Changing an antibody Fv against Nitrospinaceae cytochrome c

The surface this antibody covers on cytochrome c from Nitrospinaceae is mostly one side of a helix, together with a neighbouring loop. A tryptophan and several aliphatic side chains form a hydrophobic patch, with charged and polar residues around its edge.

Target sequence: MPEENSAELVLMKKKCTICHGLPHPKRHTASQWDPLLVWMTEIMTERKVTYTADEINQIKSYLQRNAR

Starting Fv: VH: EVQLVESGGGLVQPGGSLRLSCAASGFIFSDYAMNWVRQAPGKGLEWVGEINLKAFGGTTHYAESVKGRFTISRDDSKNSLYLQMNSLKTEDTAVYYCARSPGYTDPDISFYNDLDPWGQGTTVTVSS VL: DIVMTQTPLSLSVTPGQPASISCKSSQSLLNSNGINLLNWVLQKPGQSPQRLIYEASNRYSGVPDRFSGSGSGTDFTLKISRVEAEDVGVYYCMQGYGLITFGQGTKLEIK

Co-folded model of the target and the binder:
């Protein structure tokens, strides 16, 4: 995983357990990560996983700067 | 409030054409795929087709029963989904719903596959 | 296309009694992440369809806990532990693994 010691990767590991795996940033382009994160937060809400806007922005930034 | 509102239904003769519209509000329309689902009188739900979001290629897929006759399009600037129905048959008589879904990719990377919300439906009657 | 087969097609239940609906798919709906791409949808009389269950077993917000989903791969079940009058309608299983297809529907009535 890119940026192995980053706070963003730690945060993503905590939040992405709902998808059974940690998504690799190279799976999608930067523009594709935008709607994917919208769908991911909807699942988080349905499963009562708490998150803040800052947390989602950190995850988005990490995925997009390391994207395909 | 997330909402979908269909319009454009009516009475049409066999062989005719009709264009349905679906107006979306309360969400970022360009972030989602959209679907058409129909229900013939007294029958179950039948998926008609889908259109992906532009970020994932904007691709369309159709049920075999409508392929070549129906065309799905979208206009993200107008938050609108369309169904152009040509060469209509009596068996196309149904209530037509639009429904939102997450974009589709490979099933092995899909996080969530569901239809929500649904519109209220618009009725198409194909009759002589 | 993935064929979805529901049984029974009609079910008449005394209030307070359980109900069980079976759904079988013509191929596995389990993806490589271990997620079953199978949903349950309810259409109440005179209404648009509404979501009930996602990923075979997870209730959507606002769905009473008397509804439960189970199963994996090709065989799935929706159970209502104690049927209430408001549960009347047609229940559909729906797969999202391939192009979306529905089961035939199961009409639930109160007897």
């Amino acid at each position: 995983m890119p940026e192995e010691n980053s706070a963003e990767l730690v945060l993503m590991k905590k939040k992405c357990t709902i998808c059974h795996g940690l998504p690799h940033p190279k799976r999608h382009t930067a523009s594709q990560w935008d709607p994917l994160l919208v769908w991911m937060t909807e699942i988080m809400t349905e499963r009562k996983v708490t998150y803040t806007a800052d947390e989602i922005n950190q995850i988005k930034s990490y995925l997009q700067r390391n994207a395909r | 409030e997330v909402q979908l509102v269909e319009s454009g239904g009516g009475l049409v003769q066999p062989g005719g054409s009709l264009r349905l519209s679906c107006a979306a509000s309360g969400f970022i329309f360009s972030d989602y795929a959209m679907n058409w689902v129909r229900q013939a009188p007294g029958k179950g739900l039948e998926w008609v087709g889908e259109i992906n979001l532009k970020a994932f290629g904007g691709t369309t897929h159709y049920a075999e029963s409508v392929k070549g006759r129906f065309t799905i399009s979208r206009d993200d600037s107008k938050n609108s989904l369309y169904l152009q129905m040509n060469s209509l048959k009596t068996e196309d008589t149904a209530v037509y719903y639009c429904a939102r879904s997450p974009g589709y990719t490979d099933p092995d990377i899909s996080f969530y596959n569901d239809l929500d919300p649904w519109g209220q439906g618009t009725t198409v009657t194909v009759s002589s | 296309d993935i064929v979805m087969t529901q049984t029974p097609l009609s079910l008449s239940v005394t209030p307070g009694q359980p109900a069980s609906i079976s759904c079988k798919s013509s191929q596995s709906l389990l993806n490589s992440n271990g997620i079953n791409l199978l949903n349950w949808v309810l259409q109440k009389p005179g209404q648009s369809p509404q979501r009930l269950i996602y990923e075979a077993s997870n209730r959507y917000s606002g769905v009473p806990d008397r509804f439960s989903g189970s199963g994996s791969g090709t065989d799935f079940t929706l159970k209502i532990s104690r049927v209430e009058a408001e549960d009347v309608g047609v229940y559909y299983c729906m797969q999202g693994y391939g192009l979306i297809t529905f089961g035939q529907g199961t009409k639930l009535e109160i007897k």

All structures and binding effects described here are computed predictions, and none was measured in an experiment. Numbering runs sequentially along each chain and follows no antibody scheme. Binder residues are marked VH or VL, and unmarked residues belong to the target. Each design is built on, and compared with, the best so far, called the incumbent.

The first design combines VH Leu53Glu with VL Asn33Tyr. VH Leu53, in CDR-H2, rests against Pro35 and Trp39, while VL Asn33, in CDR-L1, only grazes His20. Honestly, the mutant looks like a large step backward in predicted binding. It cannot be placed reliably on the target, so its contacts are unknown. Putting a carboxylate against two nonpolar rings is a plausible cost, though the changes are not separated here.

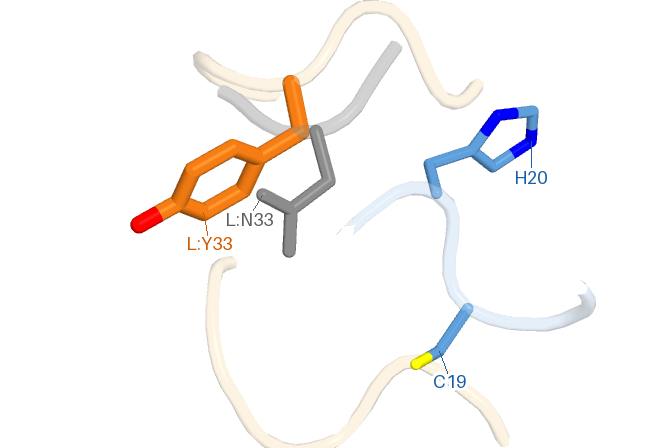
VL Asn33Tyr near Cys19 and His20, with the variant laid onto the earlier design's pose, the old side chain in gray, the new one in orange and target residues in blue. In every panel, a dashed line is a polar contact in that particular model; the description keeps to bonds found in a majority of the models.

The next design makes VL Tyr54Trp and VL Ser61Gly. The framework residue VL Tyr54 lies against Glu46 and Arg47, and VL Ser61 in CDR-L2 has a backbone hydrogen bond to Glu46. The variant shows much poorer predicted binding, and no dependable pose emerges. The larger indole may not fit at the end of the helix, or glycine may loosen the backbone that holds Glu46.

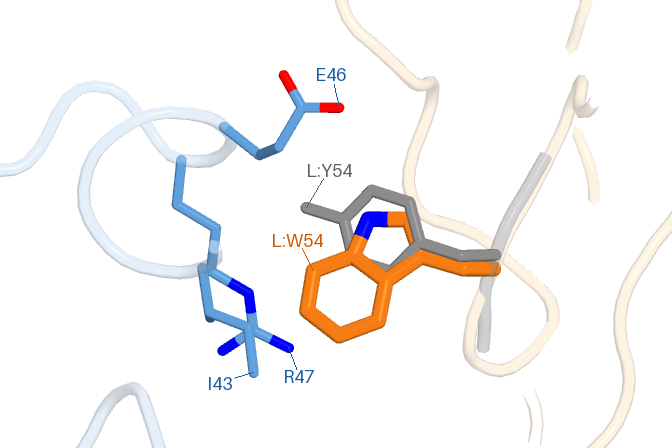
VL Tyr54Trp beside Ile43, Glu46 and Arg47.

VH Asp31Tyr, VH Phe56Tyr and VH Ser110Pro put a change in each heavy-chain CDR. VH Asp31 touches Pro35 and has a backbone hydrogen bond to Trp39, VH Phe56 covers Gln32, Leu36 and Trp39, and VH Ser110 has no lasting contact. The predicted effect on binding is favorable, and this design becomes the incumbent.

VH Tyr31 keeps the old contacts and extends to Asp34 and Val38. VH Tyr56 gives up Leu36 but hydrogen bonds to the Gln32 backbone, and VH Pro110 meets His20 with both packing and a backbone hydrogen bond. Wider coverage of the helix and a stiffer CDR-H3 may each help, evidently outweighing the packing that VH Tyr32 loses at Glu42.

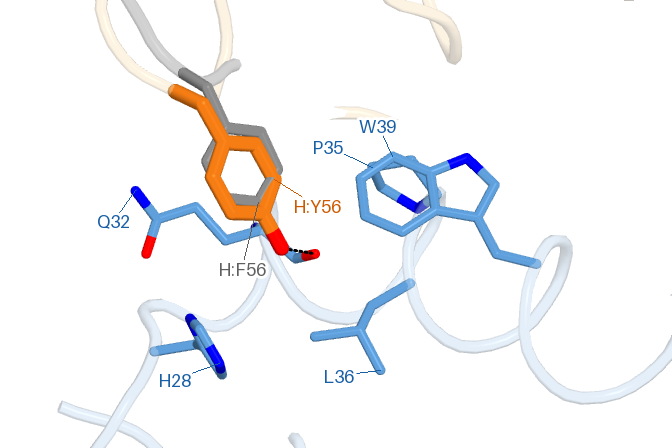
VH Phe56Tyr among His28, Gln32, Pro35, Leu36 and Trp39.

Within CDR-H3, VH Thr105Val is paired with VH Phe111Tyr. The threonine just brushes Trp39, whereas the phenylalanine sits among Leu36, Trp39, Met40 and Ile43. In this model, the pair appears to leave the binder worse at binding the target. VH Val105 makes no stable contact, and VH Tyr111 retains only Trp39 and Ile43. A likely explanation is that this hydrophobic spot has no good place for a hydroxyl, although the valine may contribute.

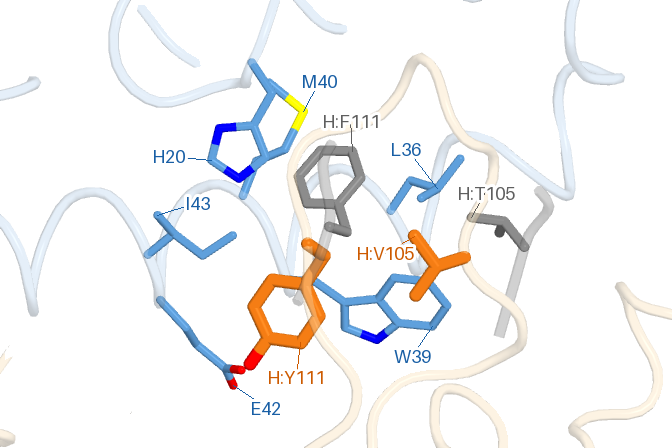
VH Phe111Tyr and VH Thr105Val with His20, Leu36, Trp39, Met40, Glu42 and Ile43.

VH Tyr32Phe in CDR-H1 and VH Pro102Tyr in CDR-H3 both replace residues that lean on Trp39, and VH Tyr32 also hydrogen bonds to Glu42. Carrying these changes, the binder is predicted to bind better than the incumbent, and both are kept.

VH Phe32 lies across Val38, Trp39 and Glu42, and VH Tyr102 across Trp39, Glu42 and Ile43. VH Arg100 gains a salt bridge to Glu42, while VH Asp106 loses its bridge to Arg27 and VH Phe111 leaves Leu36. Removing the hydroxyl may free Glu42 for the arginine, and the new ring covers more helix than proline does. Either change could account for the gain.

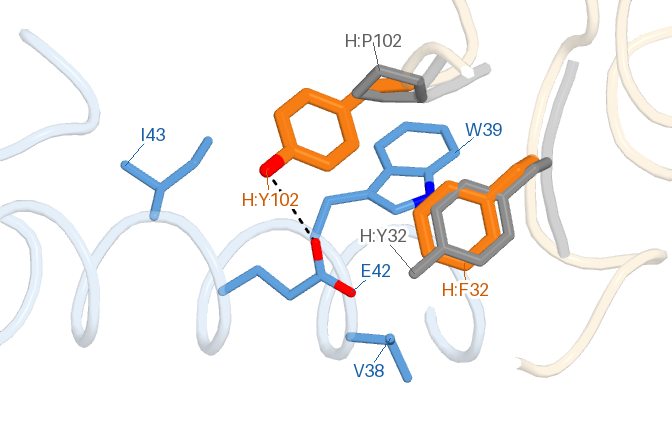
VH Tyr32Phe and VH Pro102Tyr against Val38, Trp39, Glu42 and Ile43.

Another design joins VH Asp116Tyr to VL Asn33Tyr. VH Asp116, at the end of CDR-H3, has no regular contact with the target, and VL Asn33 by now rests on His20. Grafting these changes onto the incumbent improves its predicted grip, so they are carried forward.

VH Tyr116 stays off the target and VL Tyr33 stays on His20, while VH Phe111 picks up Leu36 and Met40. An aromatic ring may suit the histidine, or VH Tyr116 may adjust the loop indirectly. The result also points to VH Leu53Glu as the likelier problem in the first design, though the background differs.

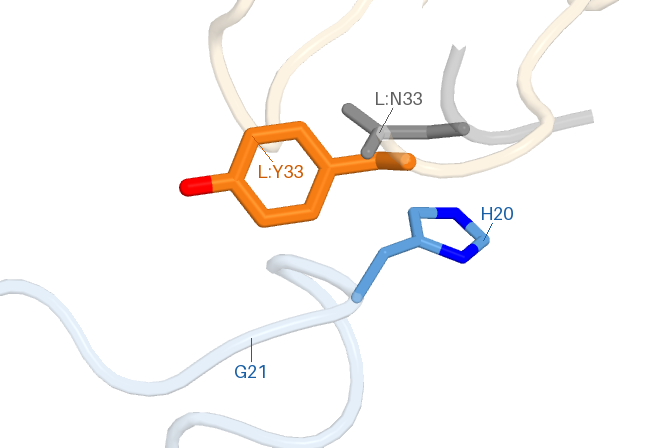
VL Asn33Tyr next to His20 and Gly21.

VH Ile109Asp and VH Tyr112Ser, both in CDR-H3, come with VL Leu30Val and VL Ile100Thr. VH Ile109 skims Arg27, VH Tyr112 skims Ile43 and Arg47, and neither VL residue has a steady contact. Honestly, this mutant looks like an improvement in the prediction, and it takes over as incumbent.

VH Asp109 forms a salt bridge with Arg27 and a backbone hydrogen bond to His20. VH Ser112 bonds to His20 through both backbone and side chain, while the new VL residues remain out of contact. VL Tyr54 gains a hydrogen bond to Arg47, but the salt bridges from VL Arg51 to Glu46 and from VL Glu55 to Arg47 disappear. Exchanging marginal contacts for well-matched polar ones probably explains the gain, though no change is isolated.

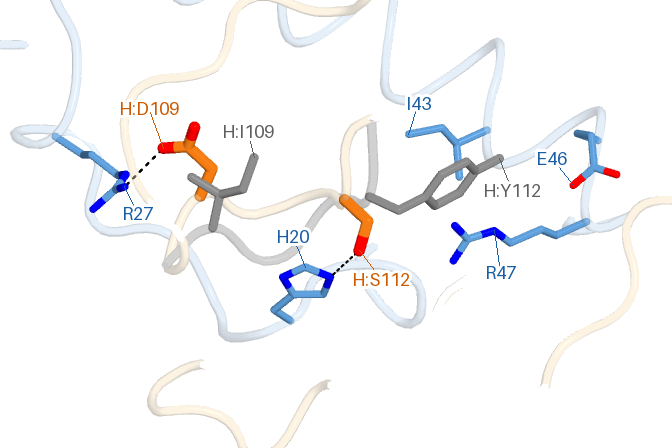
VH Tyr112Ser and VH Ile109Asp with His20, Arg27, Ile43, Glu46 and Arg47.

VH Tyr31Lys and VH Pro110Leu follow. The tyrosine covers Asp34, Pro35 and Val38 and has a backbone hydrogen bond to Trp39. The proline touches Pro23 and Leu36 and bonds to His20 backbone to backbone. The variant shows essentially unchanged predicted binding, so the incumbent stays.

Both of those bonds survive. VH Lys31 gives up Val38 but forms a salt bridge with Asp34, and VH Leu110 exchanges Leu36 for Trp33. Meanwhile VH Ala55 lets go of Gln32, and VH Tyr56 of His28. The gains and losses seem to cancel.

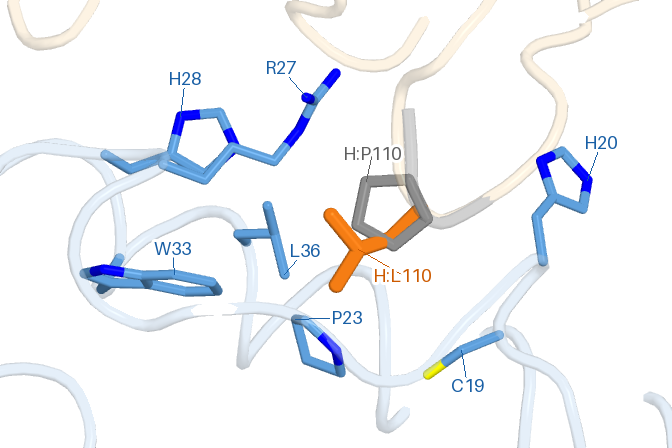
VH Pro110Leu near His20, Pro23, Trp33 and Leu36.

The next design restores starting residues with VH Phe32Tyr, VH Tyr56Phe and VL Tyr33Asn, and adds VH Tyr102Arg. In the incumbent, VH Phe32 touches Val38, Trp39 and Glu42; VH Tyr56 touches His28, Gln32 and Trp39; VH Tyr102 touches Trp39 and Ile43; and VL Tyr33 touches His20 and Gly21. The computed effect on binding is detrimental.

VH Arg102 keeps the packing and bridges to Glu42 and Glu46, but VH Arg100 loses its own bridge to Glu42. The restored residues give up Val38, His28, Gly21 and the Gln32 hydrogen bond, and VH Asp109 and VH Pro110 lose their backbone bonds to His20. The new charge pairs apparently cannot repay these scattered losses.

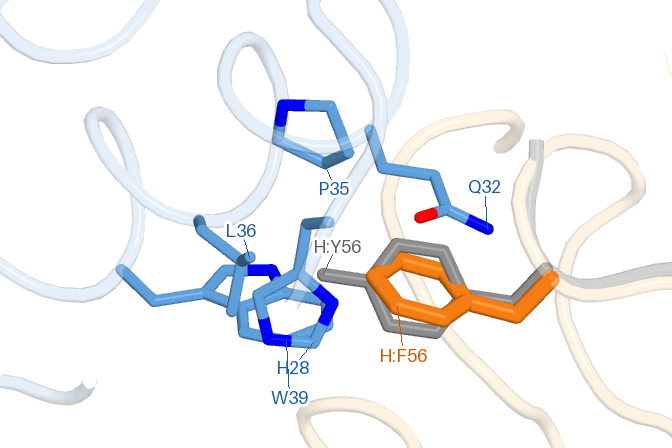
VH Tyr56Phe among His28, Gln32, Pro35, Leu36 and Trp39.

A narrower design makes only VH Phe32Tyr and VL Tyr33Asn, replacing the ring on Val38, Trp39 and Glu42 and the ring on His20 and Gly21. In this model, the changes appear to leave the binder worse at holding the target. VH Tyr32 hydrogen bonds to Glu42 but packs only against Trp39, VL Asn33 misses Gly21, and VH Pro110 slips off Pro23. VL Glu55 regains its bridge to Arg47, so the lost packing seems to matter more than the added polar bonds.

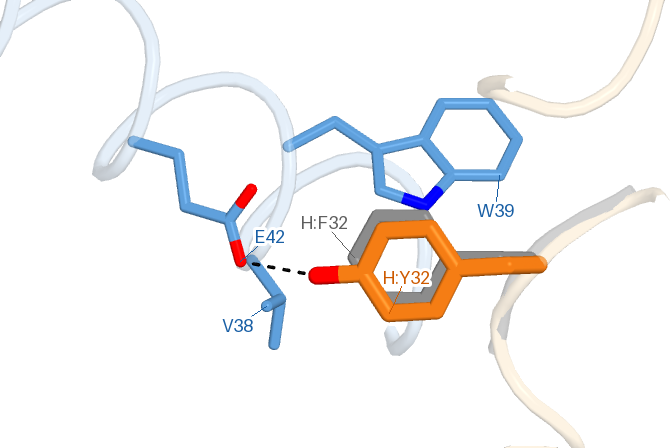
VH Phe32Tyr beside Val38, Trp39 and Glu42.

VH Leu53Phe enlarges the residue on Pro35 and Trp39, and its partner VL Asn31Thr replaces a CDR-L1 residue that hydrogen bonds to His20. Carrying both, the binder is expected to bind far worse than the incumbent. VH Phe53 reaches the same residues as leucine, but VH Ala55 loses its packing against Gln32, and VH Tyr56 loses both its Gln32 bond and Trp39. VL Thr31 no longer holds His20. Despite some new contacts elsewhere, a crowded CDR-H2, the missing histidine bond or both could explain the drop.

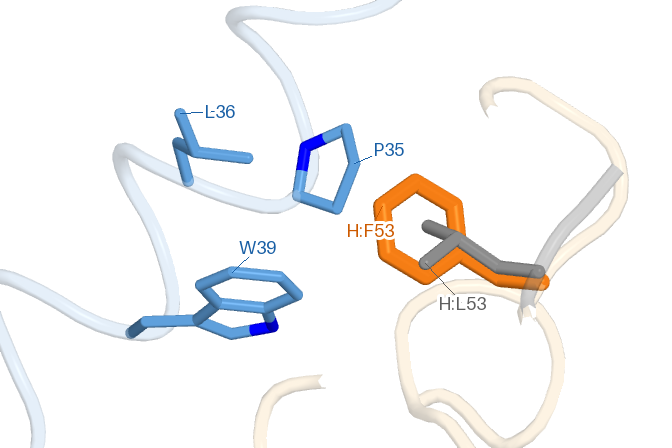
VH Leu53Phe against Pro35, Leu36 and Trp39.

VH Phe32Trp, VH Leu53Ile, VH Gly103Gln and VH Phe111Leu all surround the hydrophobic patch. VH Phe32 spans Val38, Trp39 and Glu42, VH Leu53 meets Pro35 and Trp39, and VH Gly103 grazes Trp39. VH Phe111 nestles among Ile18, Cys19, Leu36, Met40 and Ile43. Grafting this set onto the incumbent greatly loosens its predicted grip.

VH Trp32 loses Val38, VH Ile53 loses Trp39, and VH Leu111 shifts from Leu36 to Trp39, which VH Gln103 also contacts. The blame cannot be divided, but the patch appears to need particular shapes as well as hydrophobicity.

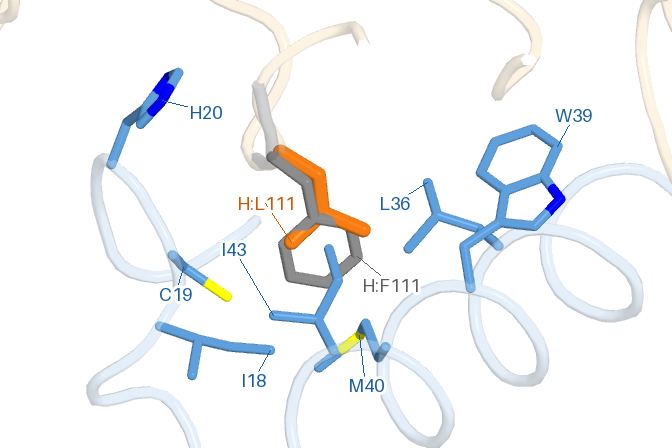
VH Phe111Leu among Ile18, Cys19, His20, Leu36, Trp39, Met40 and Ile43.

VH Phe32Tyr with VH Tyr56Phe adds a hydroxyl to the ring on Val38, Trp39 and Glu42, and removes one from the ring that bonds to the Gln32 backbone. The variant shows poorer modelled binding. VH Tyr32 again trades Val38 for a bond to Glu42, and VH Phe56 gains Leu36 but loses the Gln32 bond. VH Asp109 and VH Pro110 also lose their backbone bonds to His20, which suggests that small changes along the helix can shift how CDR-H3 sits.

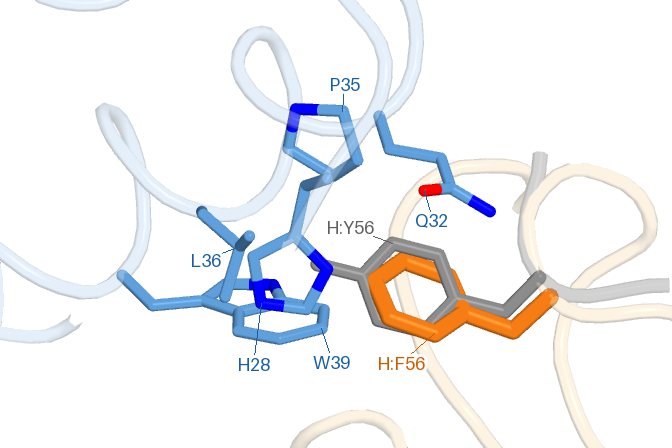
VH Tyr56Phe with His28, Gln32, Pro35, Leu36 and Trp39.

VH Phe32Tyr is then combined with VH Thr105Val and VL Ala56Gly. VH Phe32 has its usual contacts with Val38, Trp39 and Glu42, VH Thr105 only just reaches Arg27, and VL Ala56 in CDR-L2 has no stable contact. The predicted effect on binding is detrimental. VH Tyr32 bonds to Glu42 and leaves Val38, the other new residues do not engage the target, and the same backbone bonds to His20 are lost. The recurring pattern casts suspicion on the tyrosine, although it is not tested alone.

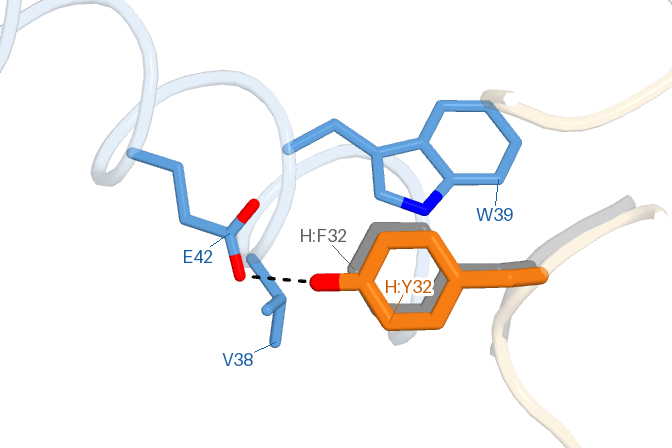
VH Phe32Tyr facing Val38, Trp39 and Glu42.

VH Asp108Arg and VL Tyr60Asp alter charges at the edge of the site. VH Asp108 in CDR-H3 lightly touches Arg27, and VL Tyr60 in CDR-L2 lies against Glu46. In this model, the pair appears to leave the binder worse at binding the target. VH Arg108 packs against Arg27 and makes a backbone hydrogen bond to it, but brings positive charges together, just as VL Asp60 brings a negative charge up to Glu46. Repulsion is the likely cost, perhaps along with rearranged bonding at His20.

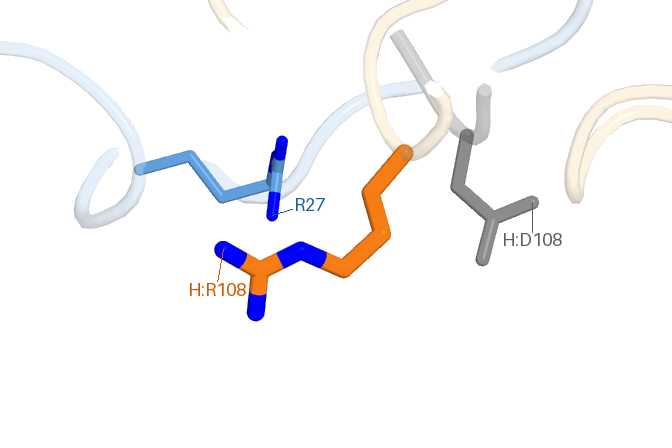
VH Asp108Arg next to Arg27.

The best design overall is the incumbent that arose when VH Ile109Asp and its companion changes were added. It carries Asp31Tyr, Tyr32Phe, Phe56Tyr, Pro102Tyr, Ile109Asp, Ser110Pro, Tyr112Ser and Asp116Tyr in VH, and Leu30Val, Asn33Tyr and Ile100Thr in VL. It is predicted to bind far better than the starting Fv, and its interface is modelled with confidence.

Final Fv: VH: EVQLVESGGGLVQPGGSLRLSCAASGFIFSYFAMNWVRQAPGKGLEWVGEINLKAYGGTTHYAESVKGRFTISRDDSKNSLYLQMNSLKTEDTAVYYCARSYGYTDPDDPFSNDLYPWGQGTTVTVSS VL: DIVMTQTPLSLSVTPGQPASISCKSSQSLVNSYGINLLNWVLQKPGQSPQRLIYEASNRYSGVPDRFSGSGSGTDFTLKISRVEAEDVGVYYCMQGYGLTTFGQGTKLEIK

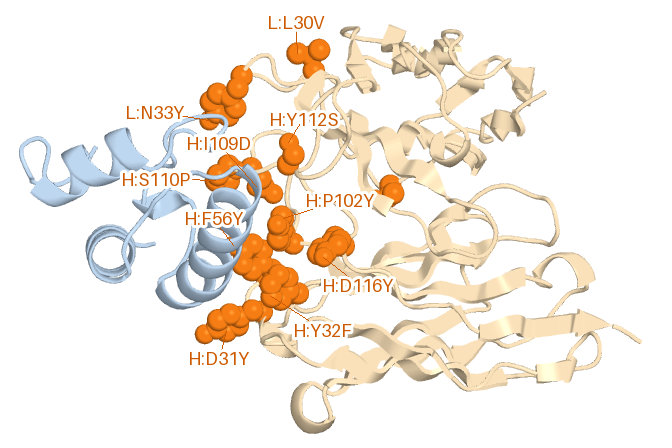
The whole final complex, with the target in pale blue, the binder in pale orange and the side chains that differ from the start as orange spheres.

Against this target, the predictions favor closely fitted, mostly aromatic side chains around Trp39: VH Phe32 reaching Val38, VH Leu53 on Pro35, VH Tyr102 on Ile43, and VH Phe111 among Leu36, Met40 and Ile43. A hydroxyl appears useful at VH 56, where it meets the Gln32 backbone. VH 31 and VH 110 look more tolerant, since lysine and leucine together do about as well as tyrosine and proline.

Around that core, the favored design holds His20 with the CDR-H3 backbone, small polar side chains at VH 112 and VL 31, and a ring at VL 33. It meets Arg27 with an acid at VH 109 and Glu42 with VH Arg100, and keeps VL Tyr54, VL Tyr60 and VL Ser61 at the Glu46 and Arg47 end of the helix.

Because the changes come in groups, warnings about single positions remain inferences. The predictions argue against charge or a different shape at VH 53, an added hydroxyl at VH 32 or VH 111, tryptophan at VH 32 or VL 54, and like charges beside Arg27 or Glu46.